Side-chain substitutions in a minibinder against ribonuclease VapC

The target, ribonuclease VapC from Planctomycetota or possibly one domain of it: MAESNLILIDTCIWLPFFNRPHSDEKRHLDRLLDENRAAITGEVLYEILVGFRRNEQADWVASALFGVALIEPTWDEWRAGARLVRELRARGHSIPLTDVLLSAVALERGCAVYTIDPHFDLIPRLLKFHPE

The starting binder, a 93-residue miniprotein: MSELKEKLKEKKKIIKEYKEEHGPDSAAYDALIKMIEAMIDNEDIDEEDLEAALAFLDKIDEGGIEDIKEVAKELFRLMRKNGLFIYNFMRLQ

The two are predicted to dock like this:
Amino acid sequence: MAESNLILIDTCIWLPFFNRPHSDEKRHLDRLLDENRAAITGEVLYEILVGFRRNEQADWVASALFGVALIEPTWDEWRAGARLVRELRARGHSIPLTDVLLSAVALERGCAVYTIDPHFDLIPRLLKFHPE
Amino acid sequence: MSELKEKLKEKKKIIKEYKEEHGPDSAAYDALIKMIEAMIDNEDIDEEDLEAALAFLDKIDEGGIEDIKEVAKELFRLMRKNGLFIYNFMRLQ
């Protein structure tokens, strides 16, 4: 698949990226960005922008991220996400809908996810980016 | 340094003209304008990186959206190299 080289970056990675310039997450994400391997979904972009208190700050961040690959879920990927939510609930797992959607897109495209959120460990067959 | 920043101001004006000419696709031009402004306002940027930024901006003469995205990506790389990002403002819900 043409996008299998991309790593989908979960929102929780962007926090240290913007706030802690010496963090491991900043260093690893910088490398992915330099290699043209980082991507976000629209919902991750939305969560990032909501995290800033002023329109000027959010606009600056949106401008900075303009060149980052933005992946919109296809019709079938939205449906796959909904099916994945039901599968997880049937196993007794209540995972945030946005995490499940990100995972469904990753699964459909053969992309790994970069995250430090343990919720993603519950998602079957999900490839995760392991820095280092 | 002052001469390179004056050249960046000239590029900003050209990009603003492209934005007015291309109206509906203004978000790409807005991104470039914001990045250029950040580079102009920062005292710590290496002259070599300002020269590289100008070279990338010269590629936009064609005005294509894909060229603009590629230039925006390269400018973001230069900004990250020079520490130009928002500090301590991000809050997750």
């Amino acid at each position: 698949m043409a996008e299998s080289n991309l790593i989908l970056i979960d929102t929780c990675i962007w926090l240290p990226f913007f706030n802690r310039p010496h963090s491991d997450e900043k260093r690893h994400l910088d490398r992915l960005l330099d290699e043209n391997r980082a991507a976000i979904t629209g919902e991750v972009l939305y969560e990032i922008l909501v995290g800033f208190r002023r329109n000027e700050q959010a606009d600056w961040v949106a401008s900075a991220l303009f060149g980052v690959a933005l992946i919109e879920p296809t019709w079938d990927e939205w449906r796959a996400g909904a099916r994945l939510v039901r599968e997880l609930r049937a196993r007794g797992h209540s995972i945030p809908l946005t995490d499940v959607l990100l995972s469904a897109v990753a699964l459909e495209r053969g992309c790994a996810v970069y995250t430090i959120d343990p919720h993603f460990d519950l998602i079957p067959r999900l490839l995760k980016f392991h820095p280092e | 340094m002052s001469e390179l920043k004056e050249k960046l101001k000239e590029k900003k004006k050209i990009i603003k003209e492209y934005k007015e000419e291309h109206g509906p696709d203004s978000a790409a031009y807005d991104a470039l304008i914001k990045m250029i402004e950040a580079m102009i306002d920062n005292e710590d940027i290496d002259e070599e990186d300002l020269e590289a930024a100008l070279a990338f901006l010269d590629k936009i003469d064609e005005g294509g959206i894909e060229d603009i995205k590629e230039v925006a990506k390269e400018l973001f790389r230069l900004m990250r190299k020079n520490g130009l990002f928002i500090y301590n403002f991000m809050r997750l819900q």

The site on the target is mostly helical. It presents aromatic side chains (Phe17, Phe18, Phe52, Trp60, Phe66), aliphatic ones (Leu33, Val61, Ala64, Leu65) and a charged stretch with Lys26, Asp30 and Asp34. The binder meets it with helices 2, 4 and 5. Nothing here was measured: all structures and effects on binding come from a structure prediction model. Each round alters the best binder so far, called the incumbent, and is judged against it.

Round 1. Binder Ala28 to Gly, in helix 2, comes with Phe89 to Ile, in helix 5. The alanine rests on target Phe66, while the phenylalanine lies against target Phe52 and hydrogen-bonds through its backbone to Asn19. The pair is predicted to be favorable for binding and becomes the incumbent. Both new residues only graze the target, but binder Ile65, Asn88 and Met90 now reach target Phe66, Phe52 and Gly51, respectively. Smaller side chains may let their neighbors settle closer, though neither substitution can be credited alone.

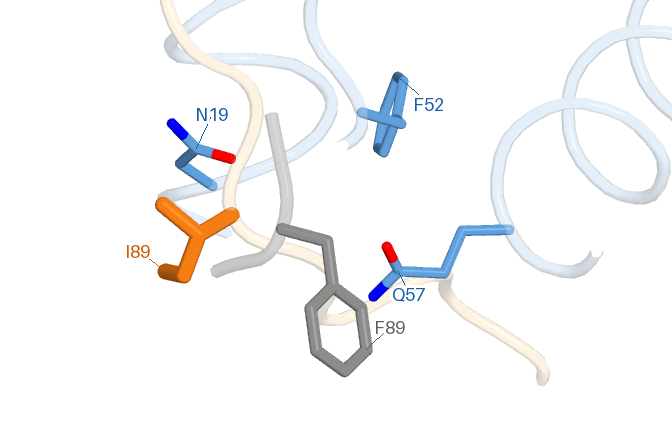
Phe89 to Ile near target Asn19, Phe52 and Gln57, with the old side chain gray, the new one orange and target residues blue. The close-ups each come from a single predicted structure, whose polar contacts are dashed; the text goes by what most predictions agree on, which may be fewer bonds.

Round 2. The substitutions are Ile68 to Leu in helix 4, with Ile86 to Tyr and Ile89 to Leu in helix 5. The isoleucines merely brush the target: position 68 at Phe66, 86 at Phe18 and Trp60, and 89 around Phe52. The set is a large predicted gain for binding, and all three are carried forward. Leu68 remains peripheral. Tyr86 hydrogen-bonds to the backbone of target Phe17 and lies against Phe18 and Lys26, while Leu89 nestles among Phe18, Phe52, Gln57 and Trp60. Binder Phe85 also gains packing and a backbone hydrogen bond with target Trp60. A closer fit of helix 5 to this aromatic surface probably explains the gain.

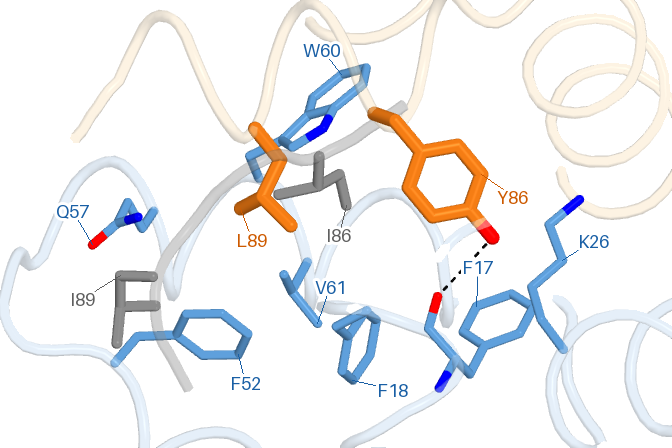
Ile86 to Tyr and Ile89 to Leu among target Phe17, Phe18, Lys26, Phe52 and Trp60, with the old binder superposed on the new pose.

Round 3. Binder Ala27 to Asn changes a helix 2 residue that hardly meets target Phe66. Relative to the incumbent, it leaves the modelled association essentially unaltered and is not kept. The asparagine is just as marginal a contact, which suggests that this edge position has little influence.

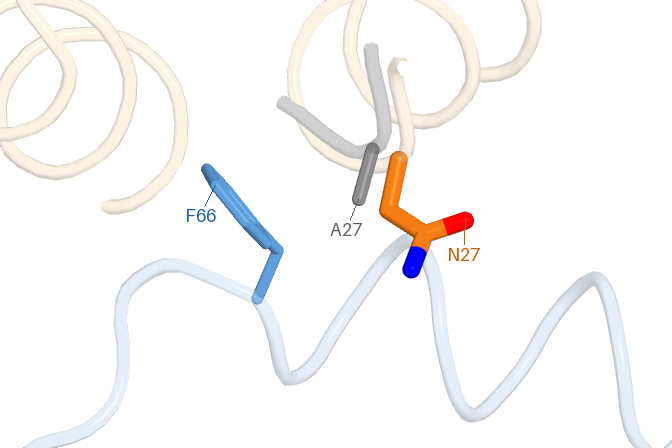
Ala27 to Asn beside target Phe66.

Round 4. Helix 4 receives Leu68 to Tyr, Ala72 to Leu and Arg80 to Ala. The first two positions skim target Phe66, with Ala72 also near Gly67. Arg80 lies on target Phe17 and Leu33 and forms salt bridges with Asp30 and Asp34. The combination is predicted to be strongly unfavorable for binding and is discarded. The model cannot place this variant reliably, so its contacts are unknown. Lost charge pairing and crowding near Phe66 are both plausible causes.

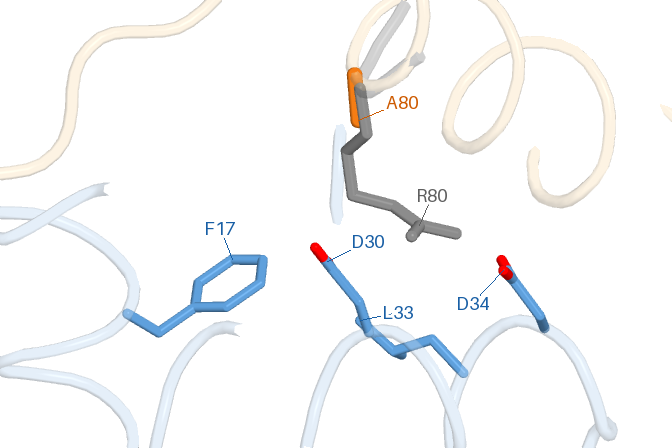
Arg80 to Ala near target Phe17, Asp30, Leu33 and Asp34, with the variant superposed on the earlier pose.

Round 5. Binder Phe76 to Leu and Arg77 to Leu, in helix 4, accompany Leu84 to Ala in helix 5. Phe76 sits among target Phe17, Leu33, Ala64 and Leu65, Arg77 leans on Asp34, and Leu84 grazes Trp60. The result is a large predicted loss for binding, and the incumbent stands. Leu76 retains only Ala64, Leu77 puts a nonpolar group against Leu33 and the charged Asp34, and Ala84 has no lasting contact. An underfilled hydrophobic patch at position 76 is a likely contributor.

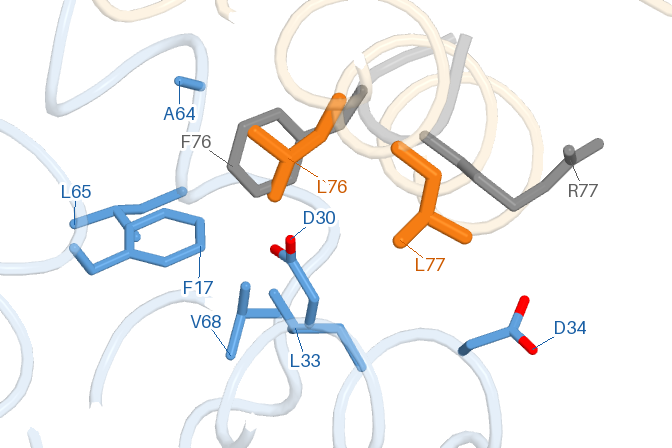
Phe76 to Leu and Arg77 to Leu near target Phe17, Leu33, Asp34, Ala64 and Leu65.

Round 6. Binder Phe85 to Ile replaces a helix 5 ring that contacts target Phe18, Trp60 and Ala64. The computed association is about the same as the incumbent's, and phenylalanine stays. Isoleucine covers less surface but keeps Phe18 and the backbone hydrogen bond to Trp60, which may be enough in this setting.

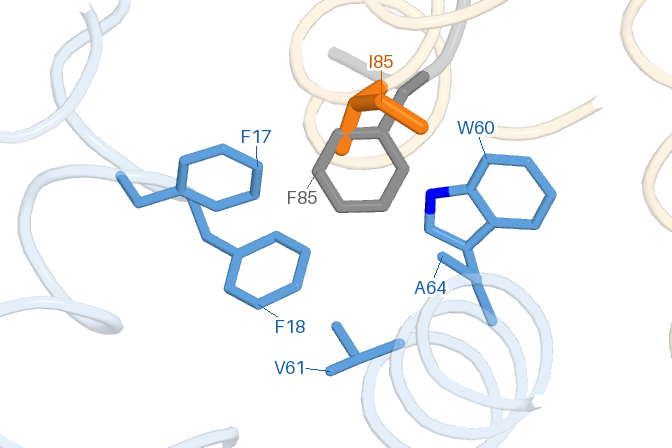
Phe85 to Ile near target Phe18, Trp60 and Ala64.

Round 7. Helix 5 takes Leu84 to Arg, Tyr86 to Phe and Leu89 to Ser. Leu84 brushes target Trp60, Tyr86 bonds to the Phe17 backbone and rests on Phe18 and Lys26, and Leu89 sits among Phe18, Phe52, Gln57 and Trp60. These changes are predicted to be highly unfavorable for binding and are dropped. The binder shifts: Arg84 finds no stable partner, Phe86 makes a backbone hydrogen bond to target Trp60, and Ser89 only skims Asn19 and Gly51. A small polar serine is presumably a poor filler between aromatic rings, although its effect is not isolated.

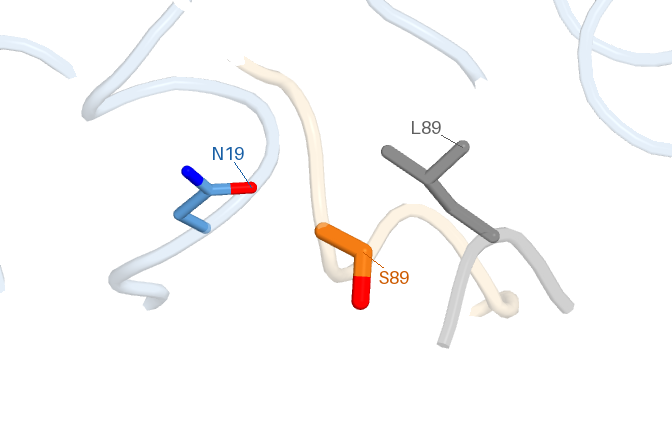
Leu89 to Ser near target Asn19, with the old binder superposed on the new pose.

Round 8. Binder Lys34 to Gly, in helix 2, is paired with Phe76 to Met. The lysine lies along target Trp60 and Ser63, and the phenylalanine occupies the patch of Phe17, Leu33, Ala64 and Leu65. Together they are a large computed loss for binding, and neither is retained. Gly34 scarcely reaches Trp60, while Met76 touches Trp60 and Ala64 but leaves the rest of the patch. As in round 5, a non-aromatic chain seems unable to span it. Glycine also removes packing and may destabilize its helix.

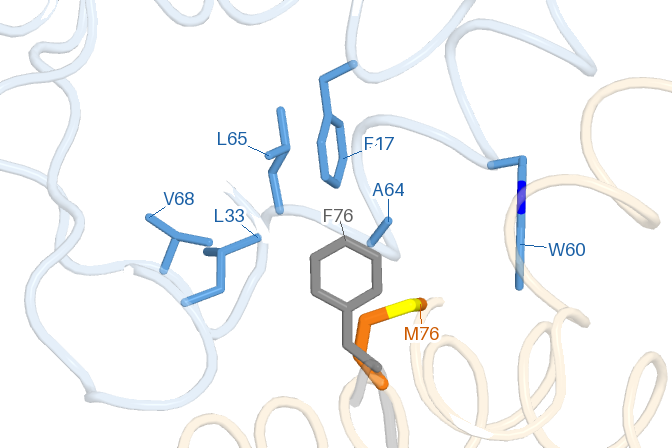
Phe76 to Met near target Phe17, Leu33, Trp60, Ala64 and Leu65.

Round 9. Binder Tyr86 to Phe is now made alone, at the residue that bonds to the backbone of target Phe17 and contacts Phe18 and Lys26. Relative to the incumbent, it weakens the predicted association, so tyrosine remains. The pose shifts, Phe86 lies on target Trp60 instead, and binder Phe85 loses its backbone bond to that tryptophan. Since only a hydroxyl is removed, that group probably holds helix 5 in register.

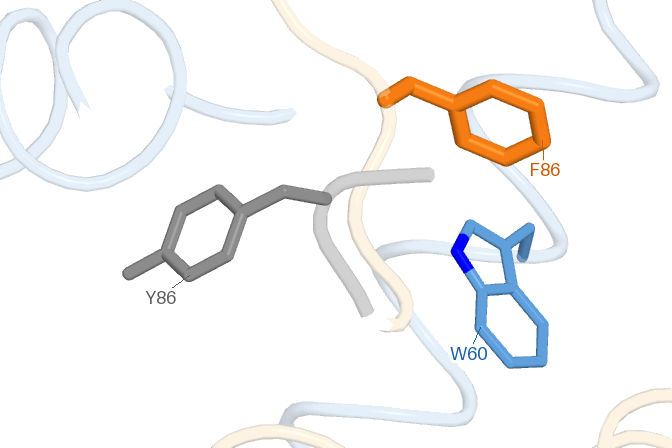
Tyr86 to Phe beside target Trp60, with the old binder superposed on the new pose.

Round 10. Binder Arg80 to Glu joins Leu84 to Ala and Leu89 to Phe. Arg80 pairs with target Asp30 and Asp34, Leu84 grazes Trp60, and Leu89 lies between Phe18, Phe52 and Trp60. The trio is modelled as very unfavorable for binding and is set aside. Glu80 forms a salt bridge with target Lys26 but sits close to the like charge of Asp30. Ala84 has no persistent contact, while Phe89 still packs extensively. Charge reversal beside the aspartates is the likeliest cause, though the other changes may contribute.

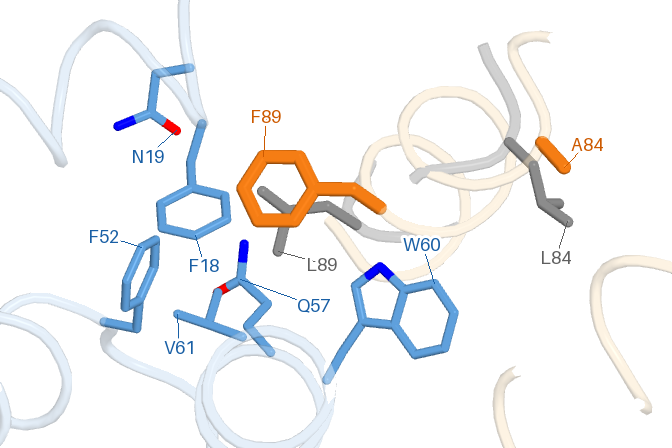
Leu89 to Phe and Leu84 to Ala, with target Phe18, Asn19, Phe52, Trp60 and Val61.

Round 11. Binder Ala72 to His enlarges a helix 4 residue that lightly touches target Phe66 and Gly67. It is a predicted loss for binding, and alanine is kept. Histidine hydrogen-bonds to the backbone of target Ser63 and Gly67 and packs against Ala64, Phe66 and Gly67. However, binder Met35 loses target Ala64, and binder Phe76 loses Leu65. The ring may wedge the surfaces apart, so that its new contacts come at the expense of existing ones.

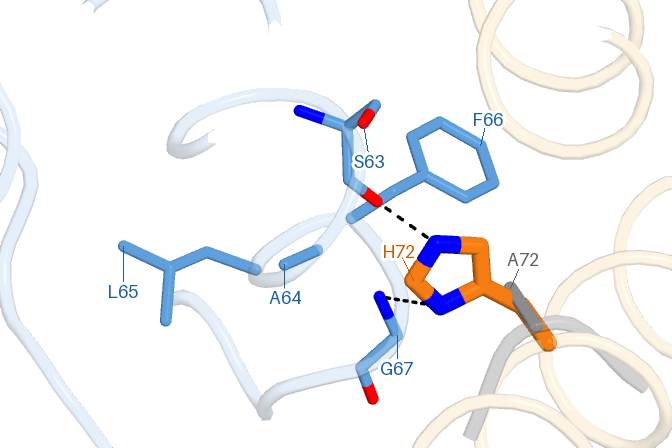
Ala72 to His against target Ser63, Ala64, Phe66 and Gly67.

Round 12. Binder Asn88 to Met alters a helix 5 residue resting on target Trp60. It strengthens the modelled association, and the variant becomes the incumbent. Methionine lies on the same ring, where a flexible nonpolar chain is probably a better partner than an amide. Binder Leu89 gains a backbone hydrogen bond to target Gln57, binder Arg77 a salt bridge with Asp34, and binder Lys34 a contact with Asp59.

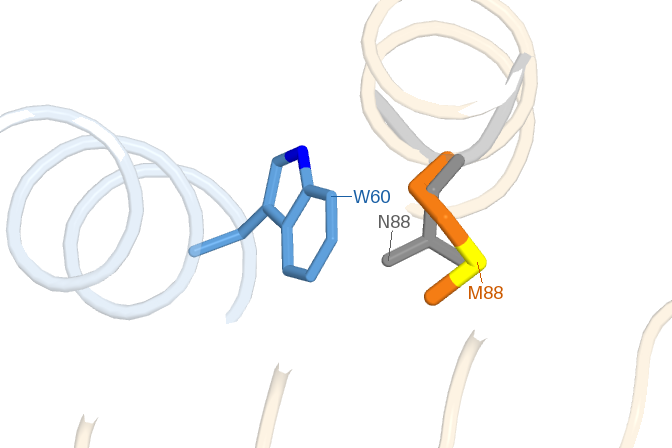
Asn88 to Met on target Trp60.

Round 13. Binder Ala38 to Glu changes a helix 2 residue that also contacts target Trp60. The substitution is predicted to be unfavorable for binding and is not adopted. Glutamate keeps the contact, so the packing does not explain the result. Partly burying a carboxylate against the ring may be costly.

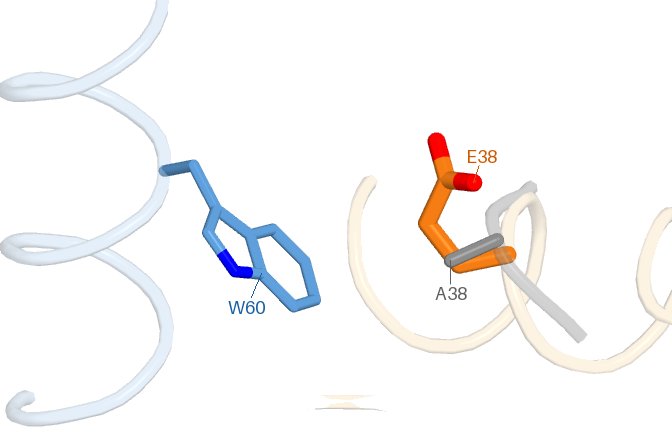
Ala38 to Glu on target Trp60.

Round 14. Binder Met88 to Ala shortens the side chain lying on target Trp60. This is a computed loss for binding, and methionine stays. Alanine still touches the ring, but binder Leu89 loses its bond to target Gln57, and binder Lys34 and Phe76 lose Asp59 and Leu65, respectively. Taken with round 12, this suggests that position 88 needs length as well as nonpolar character.

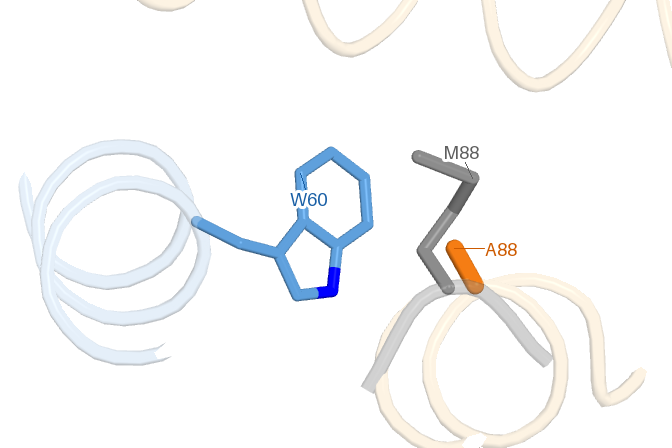
Met88 to Ala on target Trp60.

Round 15. Binder Ser26 to Lys and Met35 to Leu, in helix 2, come with Lys59 to Ala in helix 3. Only Met35 has a regular target contact, with Trp60. The set weakens the predicted association and is rejected. Leu35 keeps Trp60 and adds Ala64, while the other two positions stay out of contact. Binder Phe85 loses its backbone bond to target Trp60, but the contacts do not reveal which substitution is responsible.

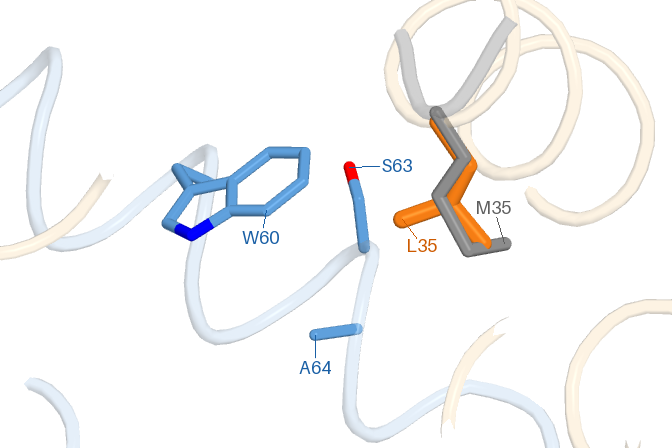
Met35 to Leu near target Trp60, Ser63 and Ala64.

Round 16. Binder Ser26 to Lys is combined with Ala52 to Lys, in helix 3, and Phe85 to Ile. Of these, only Phe85 engages the target, at Phe18, Trp60 and Ala64. The combination is expected to be unfavorable for binding, and the incumbent holds. Neither lysine settles on the target. Ile85 packs against Phe18 and Trp60 without the backbone bond, and binder Tyr86 loses its bond to target Phe17. Isoleucine was tolerated in round 6, so the lysines or the Met88 background may account for the difference.

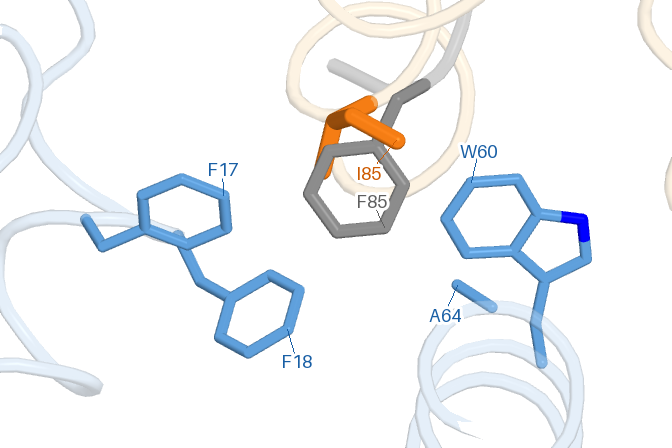
Phe85 to Ile near target Phe17, Phe18, Trp60 and Ala64.

The best design is that of round 12, carrying Ala28 to Gly, Ile68 to Leu, Ile86 to Tyr, Asn88 to Met and Phe89 to Leu. It is predicted to bind far better than the starting design, with a confidently modelled interface.

Its sequence: MSELKEKLKEKKKIIKEYKEEHGPDSAGYDALIKMIEAMIDNEDIDEEDLEAALAFLDKIDEGGIEDLKEVAKELFRLMRKNGLFYYMLMRLQ

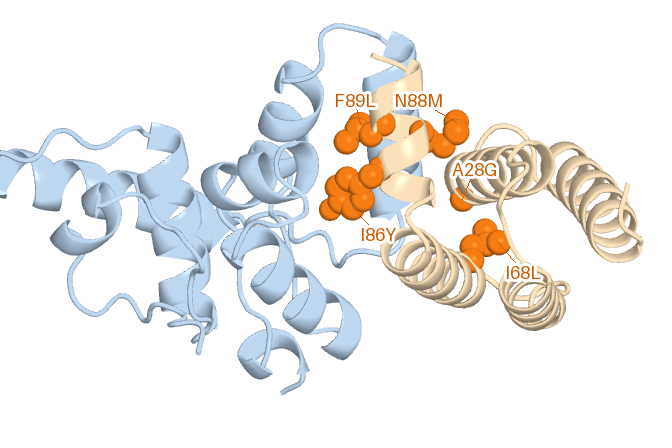
The final complex, with the target pale blue, the binder pale orange and side chains that differ from the start as orange spheres.

The predictions favor a binder that surrounds target Trp60 with largely nonpolar packing, here from Met35, Ala38, Met79, Phe85, Met88, Leu89 and Leu92. Single substitutions give the clearest guidance: tyrosine at binder position 86 to bond with the target Phe17 backbone, a long nonpolar chain at 88, and alanine in preference to glutamate at 38 or histidine at 72. Position 85 can accept isoleucine, at least in one background.

Combined substitutions suggest, less firmly, phenylalanine at binder position 76 for the target's Phe17, Leu33, Ala64 and Leu65 patch, leucine at 89 between Phe18 and Trp60, and arginines at 77 and 80 facing the target aspartates. The predictions argue against acidic side chains beside target Asp30 or Trp60, added bulk at binder position 72, and trimming the side chains that fill the hydrophobic patches.